# A nanobody interface on a CD209 antigen-like protein

The surface this nanobody covers on its target, a CD209 antigen-like protein from Boreoeutheria, consists mostly of loops, with short stretches of strand and the edge of a helix. It mixes charged, polar and hydrophobic side chains.

Target sequence: MNITLTALCYPCPRGWEHFEESCYFFSRSQKTWEASVAACQNLKAQLVIINSEAEERFLQAWEVRNKKRTWIGLSDQHHEGSWHWVDGTPLQLSFWNEGEPNNISEEDCAEYFVDGWNDSLCHLEKACICEKASSPCQPL

Starting nanobody (VHH): EVQLVESGGGLVQAGESLRLSCAASGSISDSDDVGWYRQPPGKQREGVAAIYPDDIISYAESVKGRFAISKANAKNTVYLQMNSLRPEDTAVYYCKVAQGYELYWGQGTQVTVSS

Predicted structure:
């Protein structure tokens, strides 16, 4: 019988925040939307997808502490006026700030700003949030 | 902390022009997002025009070629020149300024375009 410790379970890697079934990494590096997508993929994660009110409240509380304009994994670059997450799913539950999305052309990417989401120019540089599934049991 | 006050709205006939002004109580810089939004009667607020950092300017498709946004940072003022006005441009027009992690809205100015 191996006595190797498999009972210590950290649902998320060091430096990641745990909420429900996901791990979140709040990057301070400012990058374009596309570079943020790639950066999250390099961490075996994805630019954050927000699909519940509970998840939105969790992220909002984090944003109060960090106060950085932050890319989320939502864009309408492939279908003008039709917002999709980075996993290809269409937007259904939304938390846009009042007056957003503003339908100004070429604002094809979504950011978290203040209390909710804005559309913004994808080439602007912002912080980002990466998300990946939490592990049910990982060794230290 | 920043107050925005719009002015220059009014009643005009189709084809005429109006110029809106948005006076800010604080400084506006080239790192700020500034923009104009409008709320037509019975509809949701929609974007009209914006100036982003690095002086990148964008317009809603419905106003391209007719409207021009500008700003005068030394005067803490944002402008919207509205030419060739149409009845569908009738709305309350709002100024928005985003500075760092702060978002400010004006109270709005009514624009009514009669046919």
């Amino acid at each position: 019988m191996n006595i190797t410790l498999t009972a210590l379970c950290y649902p998320c890697p060091r430096g990641w925040e745990h909420f429900e079934e996901s791990c979140y990494f709040f990057s301070r590096s400012q990058k374009t939307w596309e570079a943020s997508v790639a950066a999250c993929q390099n961490l075996k994660a994805q630019l954050v997808i927000i699909n519940s009110e509970a998840e939105e409240r969790f992220l909002q509380a984090w944003e109060v502490r960090n106060k950085k304009r932050t890319w989320i994994g939502l864009s309408d670059q492939h279908h003008e006026g039709s917002w999709h997450w980075v996993d290809g799913t269409p937007l259904q539950l939304s938390f846009w700030n009042e007056g957003e999305p503003n339908n100004i052309s070429e604002e094809d990417c979504a950011e978290y700003f203040v209390d909710g989401w804005n559309d913004s120019l994808c080439h602007l540089e912002k912080a980002c949030i990466c998300e990946k599934a939490s592990s049910p049991c990982q060794p230290l | 902390e920043v107050q925005l006050v719009e002015s220059g709205g009014g009643l005009v006939q189709a084809g005429e022009s109006l110029r809106l002004s948005c006076a800010a109580s604080g400084s506006i810089s080239d790192s700020d997002d500034v923009g104009w939004y409008r709320q037509p009667p019975g509809k949701q607020r929609e974007g009209v025009a914006a100036i982003y950092p690095d002086d990148i300017i964008s317009y809603a498709e419905s106003v391209k070629g007719r409207f021009a946004i500008s700003k005068a940072n030394a005067k803490n003022t944002v402008y919207l020149q509205m030419n060739s006005l149409r009845p569908e441009d009738t709305a309350v027009y709002y100024c928005k300024v985003a500075q760092g992690y702060e978002l400010y809205w004006g109270q709005g100015t009514q624009v009514t375009v009669s046919s």

All structures and binding effects here are computational predictions, with no experimental measurement behind them. Residues are numbered sequentially along each chain, not by an antibody scheme. Each mutant is compared with its parent, the best design up to that point.

## The CDR2 and CDR3 faces

The first mutant combines A50K/Y52F/S58V in CDR2 with L103I in CDR3. The starting design has no reliable placement on the target, so the old residues have no contacts to assign. The combination is predicted to be beneficial and becomes the parent.

Binder K50 now forms a salt bridge with target E107 and lies against I104. Binder F52 meets target E107, L121 and L124, binder V58 rests on target I104 and L121, and binder I103 covers target F113 and V114. Charge pairing and hydrophobic burial probably help, although no single edit can take the credit.

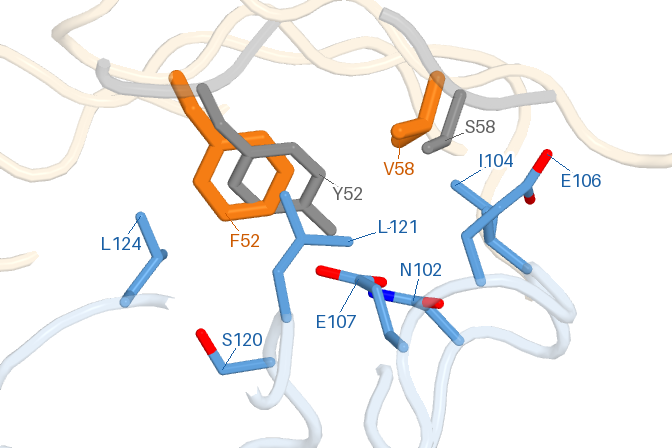
Y52F and S58V near target I104, E107, L121 and L124, with old side chains in gray, new ones in orange and target residues in blue. These views use one predicted model apiece and draw its polar contacts as dashes; the text goes by what most predictions agree on, which may be fewer bonds.

V58H/Y101Q replaces the valine on target I104 and L121, along with a CDR3 tyrosine that lies against target K67, K68, F113 and V114 and hydrogen-bonds to E63 and the V114 backbone. The pair is predicted to be strongly deleterious, and no dependable pose remains. Histidine may be too large and polar for the valine's site, and glutamine offers less surface than tyrosine, but this mutant cannot separate the two.

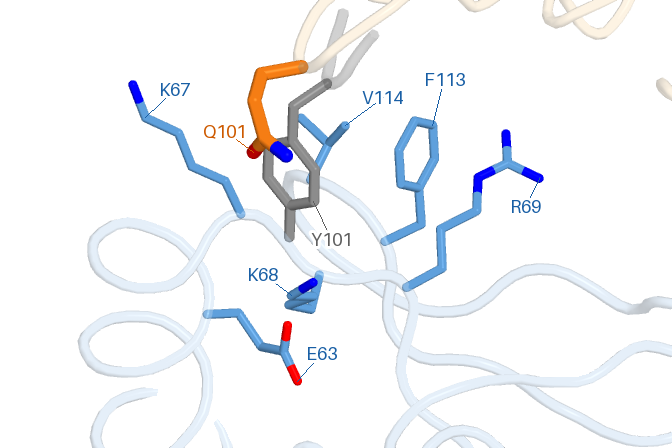
Y101Q beside target E63, K67, K68, F113 and V114.

In Y59L/K96R/Y101Q/I103V, the same tyrosine changes together with binder Y59, which grazes target I104 and E106, binder K96, which pairs with target E100, and the isoleucine on target F113 and V114. A large destabilization is predicted. The mutant cannot be placed with confidence, perhaps because shrinking both 101 and 103 uncovers the hydrophobic patch they share.

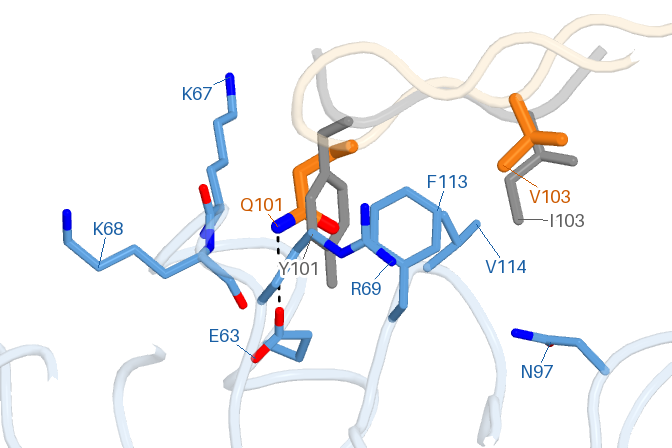
Y101Q and I103V with target E63, K67, N97, F113 and V114.

## CDR2 at target I104 and E107

K50A alone restores the starting alanine where the lysine touches target I104 and pairs with E107. This is predicted to destabilize the complex severely, leaving its geometry uncertain. The single edit shows that the parent depends on K50, probably because alanine supplies neither a positive charge for the glutamate nor a long aliphatic stem for the isoleucine.

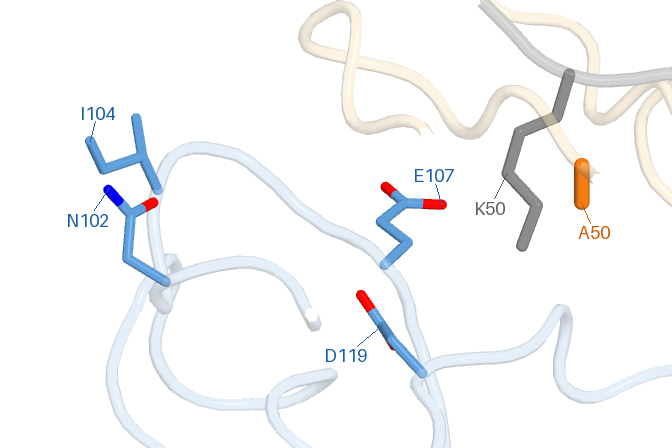
K50A near target N102, I104, E107 and D119.

K50A/F52Y makes that edit again and also restores tyrosine where binder F52 contacts target E107, L121 and L124. The mutant is predicted to be deleterious, though less so than K50A alone. Loss of the lysine is the likely cause. With no trustworthy pose, contacts cannot explain why the tyrosine softens the penalty.

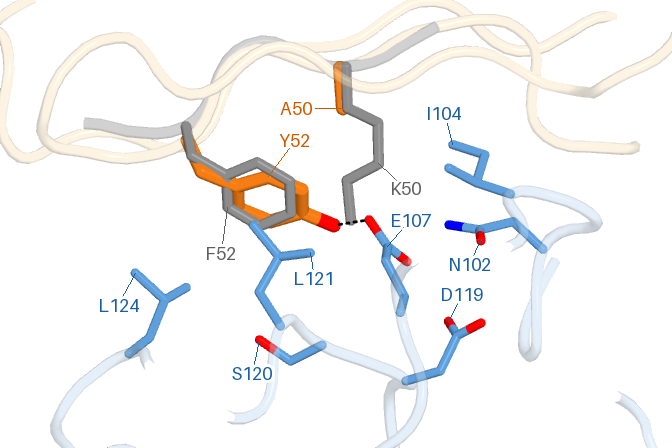
F52Y and K50A among target I104, E107, L121 and L124.

## CDR3 over target F113 and V114

A98L/Y101W/E102D/I103R alters a run of binder residues around target F113. A98 rests on its ring, Y101 and I103 contact both it and target V114, and E102 only brushes the pair. The set is predicted to destabilize the complex, and no clear binding mode emerges. Larger side chains may crowd the patch, and arginine brings a charge to a nonpolar contact.

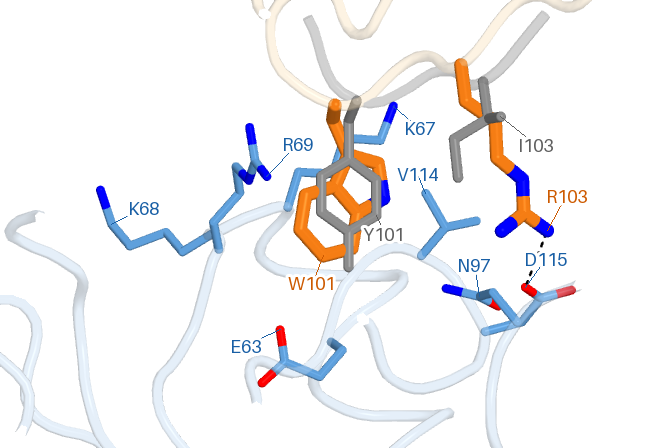
Y101W and I103R near target E63, K67, K68, N97 and V114.

I103E changes only the isoleucine that covers target F113 and V114. Its predicted effect is deleterious, with the binder no longer reliably positioned. A carboxylate is costly to remove from water and gains little against these side chains, which suggests that binder position 103 needs a hydrophobic residue.

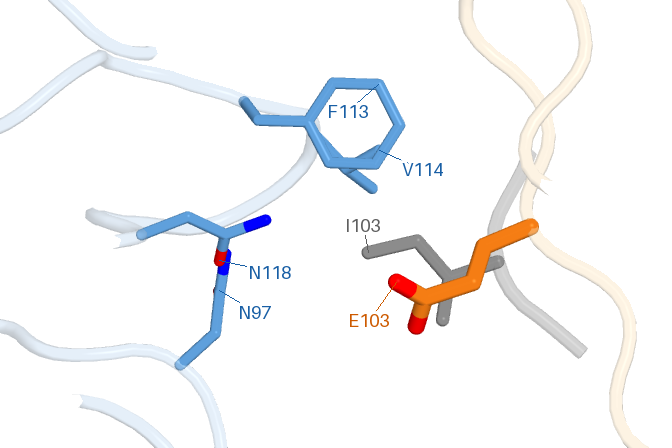
I103E with target N97, F113, V114 and N118.

## The CDR loops from target R69 to L124

D33Q/K50A/F52Y/V58T edits the CDR1 aspartate that forms a salt bridge with target R69, plus the CDR2 residues covering target I104, E107, L121 and L124. The prediction is strongly deleterious, and the new contacts cannot be assigned. K50A alone carries a large penalty, so the result says little about the other edits.

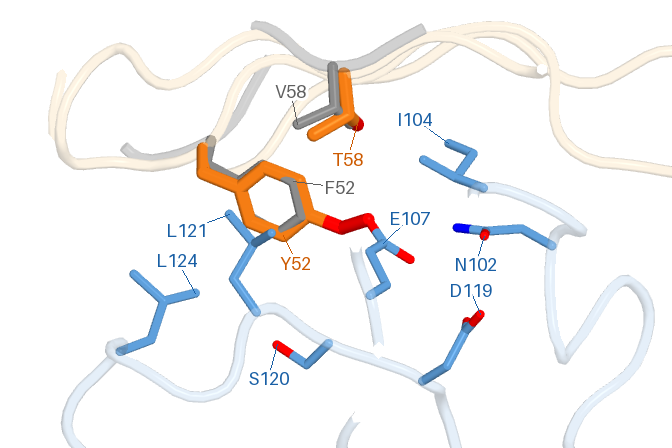
F52Y and V58T facing target I104, E107, L121 and L124.

Y101I/E102P replaces the tyrosine that reaches from target E63 to V114 and the neighboring glutamate, which skims target F113 and V114. Together they are predicted to destabilize the complex greatly. No convincing pose results. Proline restricts the backbone, and following a β-branched isoleucine it may distort CDR3.

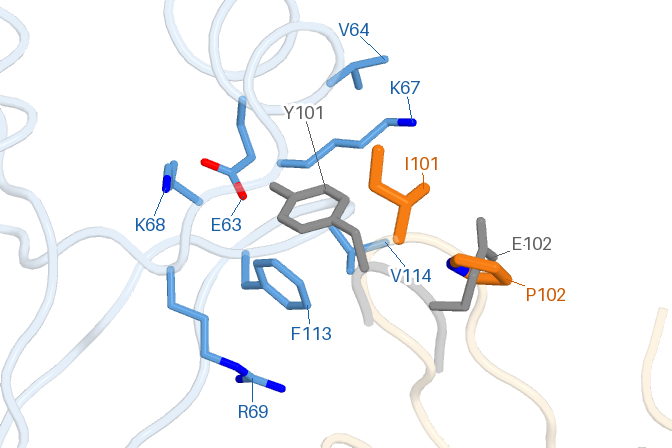
Y101I and E102P near target E63, K67, K68, F113 and V114.

D33G/A98V/G100R/I103L changes the binder's partner for target R69 and the residues around target F113, which binder A98 and I103 contact fully and G100 only lightly. This mutant is predicted to be highly deleterious, and its placement is unresolved. Removing the salt bridge and moving glycine's flexibility from CDR3 to CDR1 could both contribute.

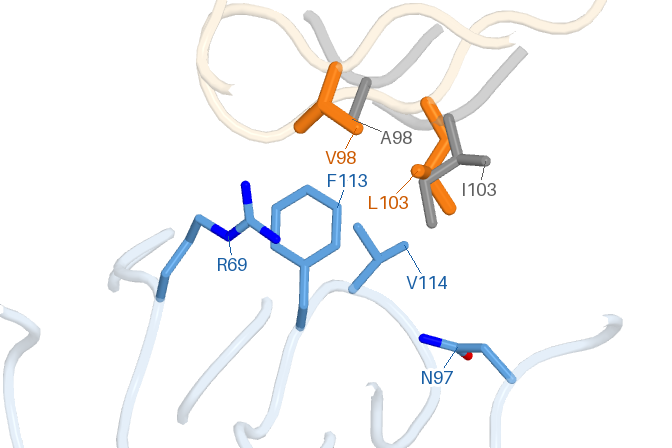
I103L and A98V with target R69, N97, F113 and V114.

K50Q/A98I exchanges the lysine at target I104 and E107 and the alanine on target F113. The edits are predicted to be deleterious, again without a dependable pose. Glutamine keeps some of lysine's length but has no charge, which fits a need for the salt bridge, although the branched isoleucine may share the blame.

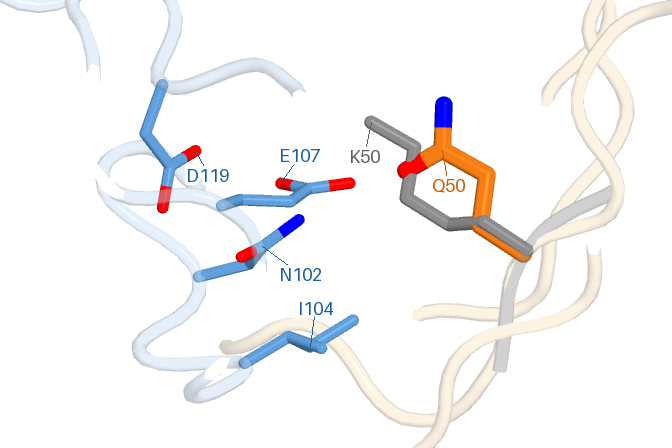
K50Q beside target N102, I104, E107 and D119.

## CDR3 and CDR1 around target K67, R69 and F113

A98E changes just the alanine resting on target F113. It is predicted to stabilize the complex and is carried forward into the parent.

Binder E98 keeps the F113 contact and adds a salt bridge with target R69 and a hydrogen bond to target N118. These gains seem to outweigh the nearby negative charges of target E100 and E111. Leucine, valine and isoleucine could not make such polar contacts here, though each appears only alongside other edits.

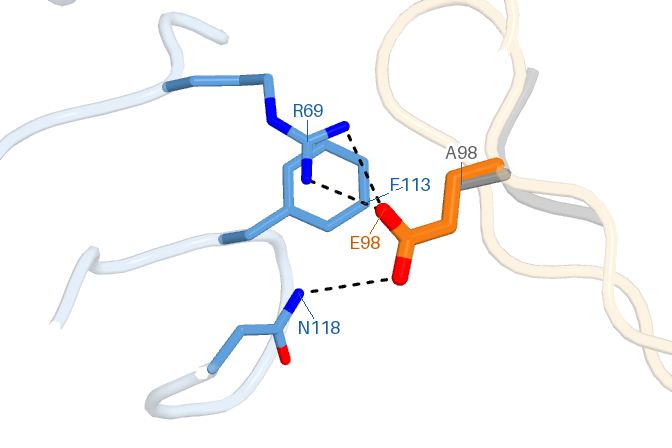
A98E among target R69, F113 and N118.

Y101Q, now alone, replaces the tyrosine that hydrogen-bonds to target E63 and spans K67, K68, F113 and V114. The edit is predicted to be neutral, and the parent keeps its tyrosine.

The glutamine lies against target K67 and hydrogen-bonds to its backbone, which may offset the lost contacts. This casts suspicion on the edits that accompany Y101Q in the earlier mutants, such as V58H. Those mutants lack binder E98, however, and may depend more on the tyrosine.

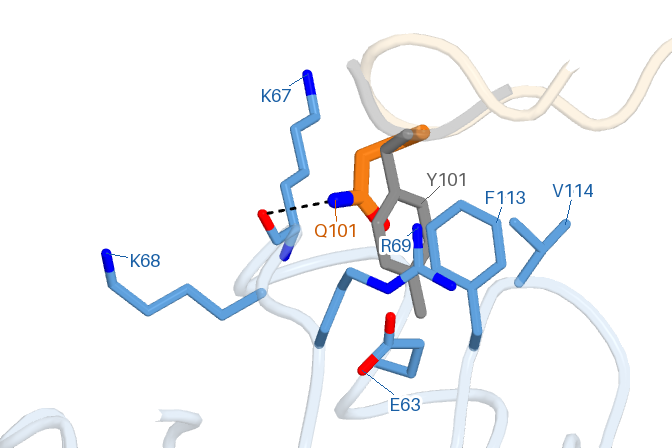
Y101Q with target E63, K67, K68, R69, F113 and V114.

D33Q/E102A removes the binder carboxylate paired with target R69 and another at the fringe of target F113 and V114. The mutant is predicted to be beneficial and takes over as parent.

Binder Q33 only grazes target R69 and L124, and binder A102 stays at the fringe, while framework R45 gains a contact with target G99. The local contacts do not explain the gain. Possibly binder E98 already satisfies target R69, and shedding negative charge suits a surface rich in glutamate.

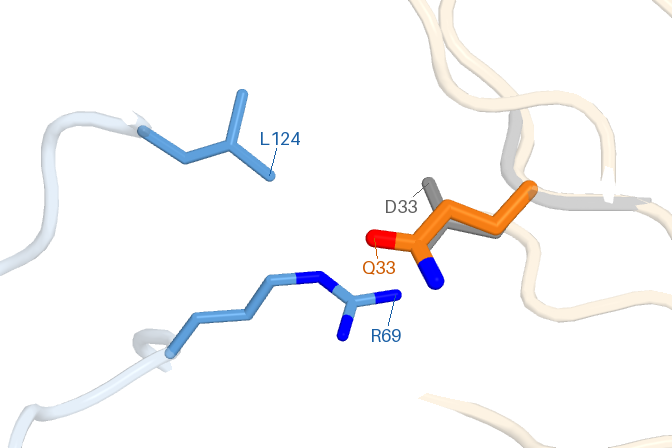
D33Q near target R69 and L124.

## CDR3 at target E98, E100 and N118

K96R/G100D edits the lysine paired with target E100 and the glycine that lightly touches target F113. Stabilization is predicted, and both edits pass into the parent.

Binder R96 keeps the salt bridge, lies along target E100, and hydrogen-bonds to target N118 and the backbone of target E98. Binder D100 makes no lasting contact, while binder I103 now also reaches target N97. Arginine's broad guanidinium group can serve several acceptors at once and is the likelier source of the gain, but the edits are not tested separately.

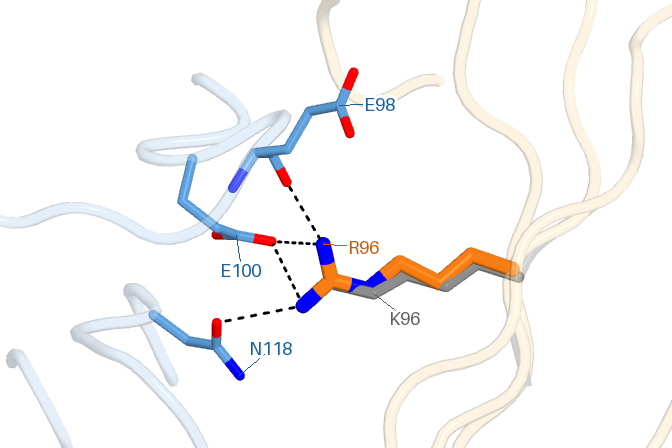
K96R beside target E98, E100 and N118.

## CDR1 and the CDR2 loop

S29T changes a CDR1 serine that has no persistent contact with the target. The predicted effect is neutral, so the parent is unchanged. Threonine makes no steady contact either, and its extra methyl group presumably finds nothing on the target to engage.

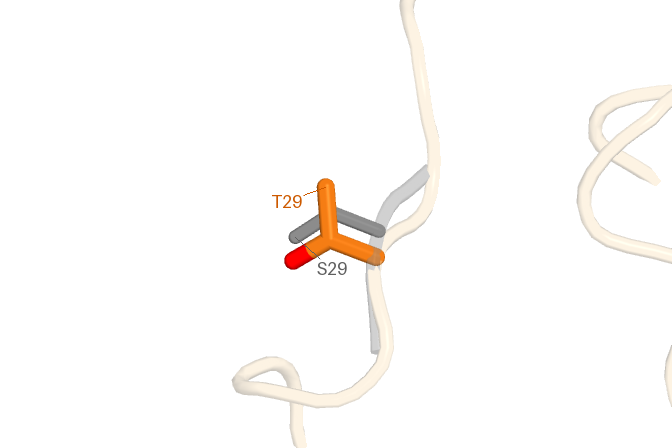
S29T, with no target residue close enough to be drawn.

F52Y/D55G/R96K/A102S alters the ring on target E107, L121 and L124 and the arginine at target E98, E100 and N118. It also changes binder D55, which has no steady partner, and binder A102, which skims target F113 and V114. This mutant is predicted to be deleterious and is not kept.

Binder Y52 stays on the leucines and hydrogen-bonds to target E107, while G55 and S102 add no contacts. Binder K96 retains only the salt bridge with target E100. Loss of arginine's hydrogen bonds is a plausible cause, though the other edits may contribute.

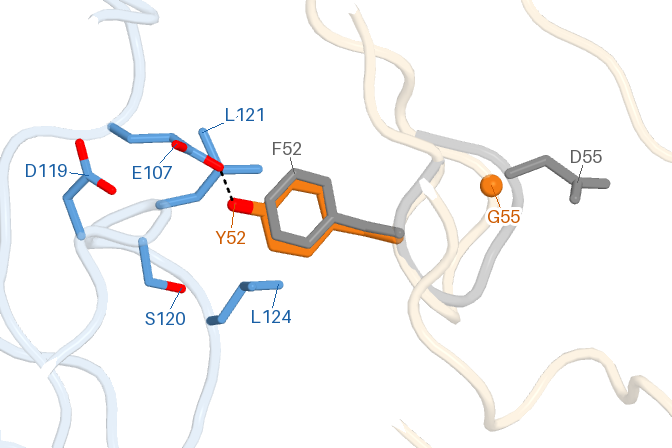
F52Y and D55G near target E107, D119, S120, L121 and L124.

## The whole interface

The best design overall is the parent produced by K96R/G100D, which differs from the start by D33Q/A50K/Y52F/S58V/K96R/A98E/G100D/E102A/L103I.

Final sequence: EVQLVESGGGLVQAGESLRLSCAASGSISDSDQVGWYRQPPGKQREGVAKIFPDDIIVYAESVKGRFAISKANAKNTVYLQMNSLRPEDTAVYYCRVEQDYAIYWGQGTQVTVSS

Its complex is predicted to be far more stable than the starting one, and the interface is modelled with confidence. In this model binder Q33 rests against target R69, and the framework also takes part. Binder Y37 hydrogen-bonds to target E100, and binder G47 makes a backbone-to-backbone hydrogen bond with target N102. Binder R45 and K64 form salt bridges with target E98 and E106, respectively.

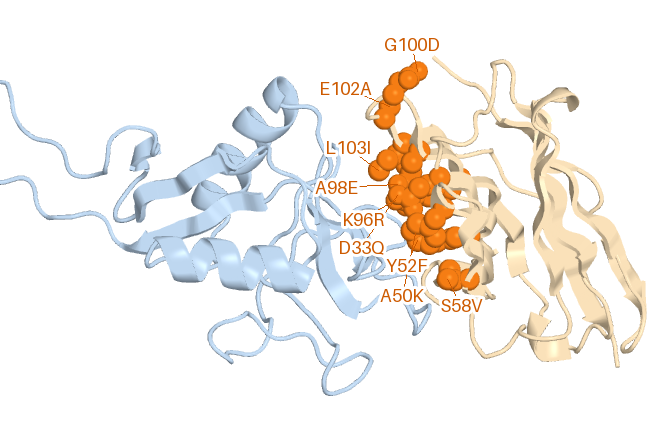
The whole final complex, with the target in pale blue, the binder in pale orange and side chains that differ from the start as orange spheres.

## What this target wants from a binder

The predictions favor long, charged side chains facing specific partners. The clearest cases, each supported by a single edit, are binder K50 at target E107 and binder E98 at target R69 and N118. Arginine at binder 96, facing target E100, is favored too, on the evidence of combined edits.

They also favor nonpolar cover for the hydrophobic patches, with isoleucine at binder 103 over target F113 and V114. Phenylalanine at 52 and valine at 58 together cover target I104, L121 and L124, though neither is tested alone. Binder Y101 contacts a broad area, yet glutamine is tolerated there once E98 is present. Position 29 accepts serine or threonine, and uncharged residues at 33 and 102 are favored as a pair.

The predictions argue most directly against removing binder K50 or placing a negative charge at 103. More tentatively, they disfavor arginine at 103, histidine at 58, bulky aliphatic residues at 98, and isoleucine followed by proline at 101 and 102.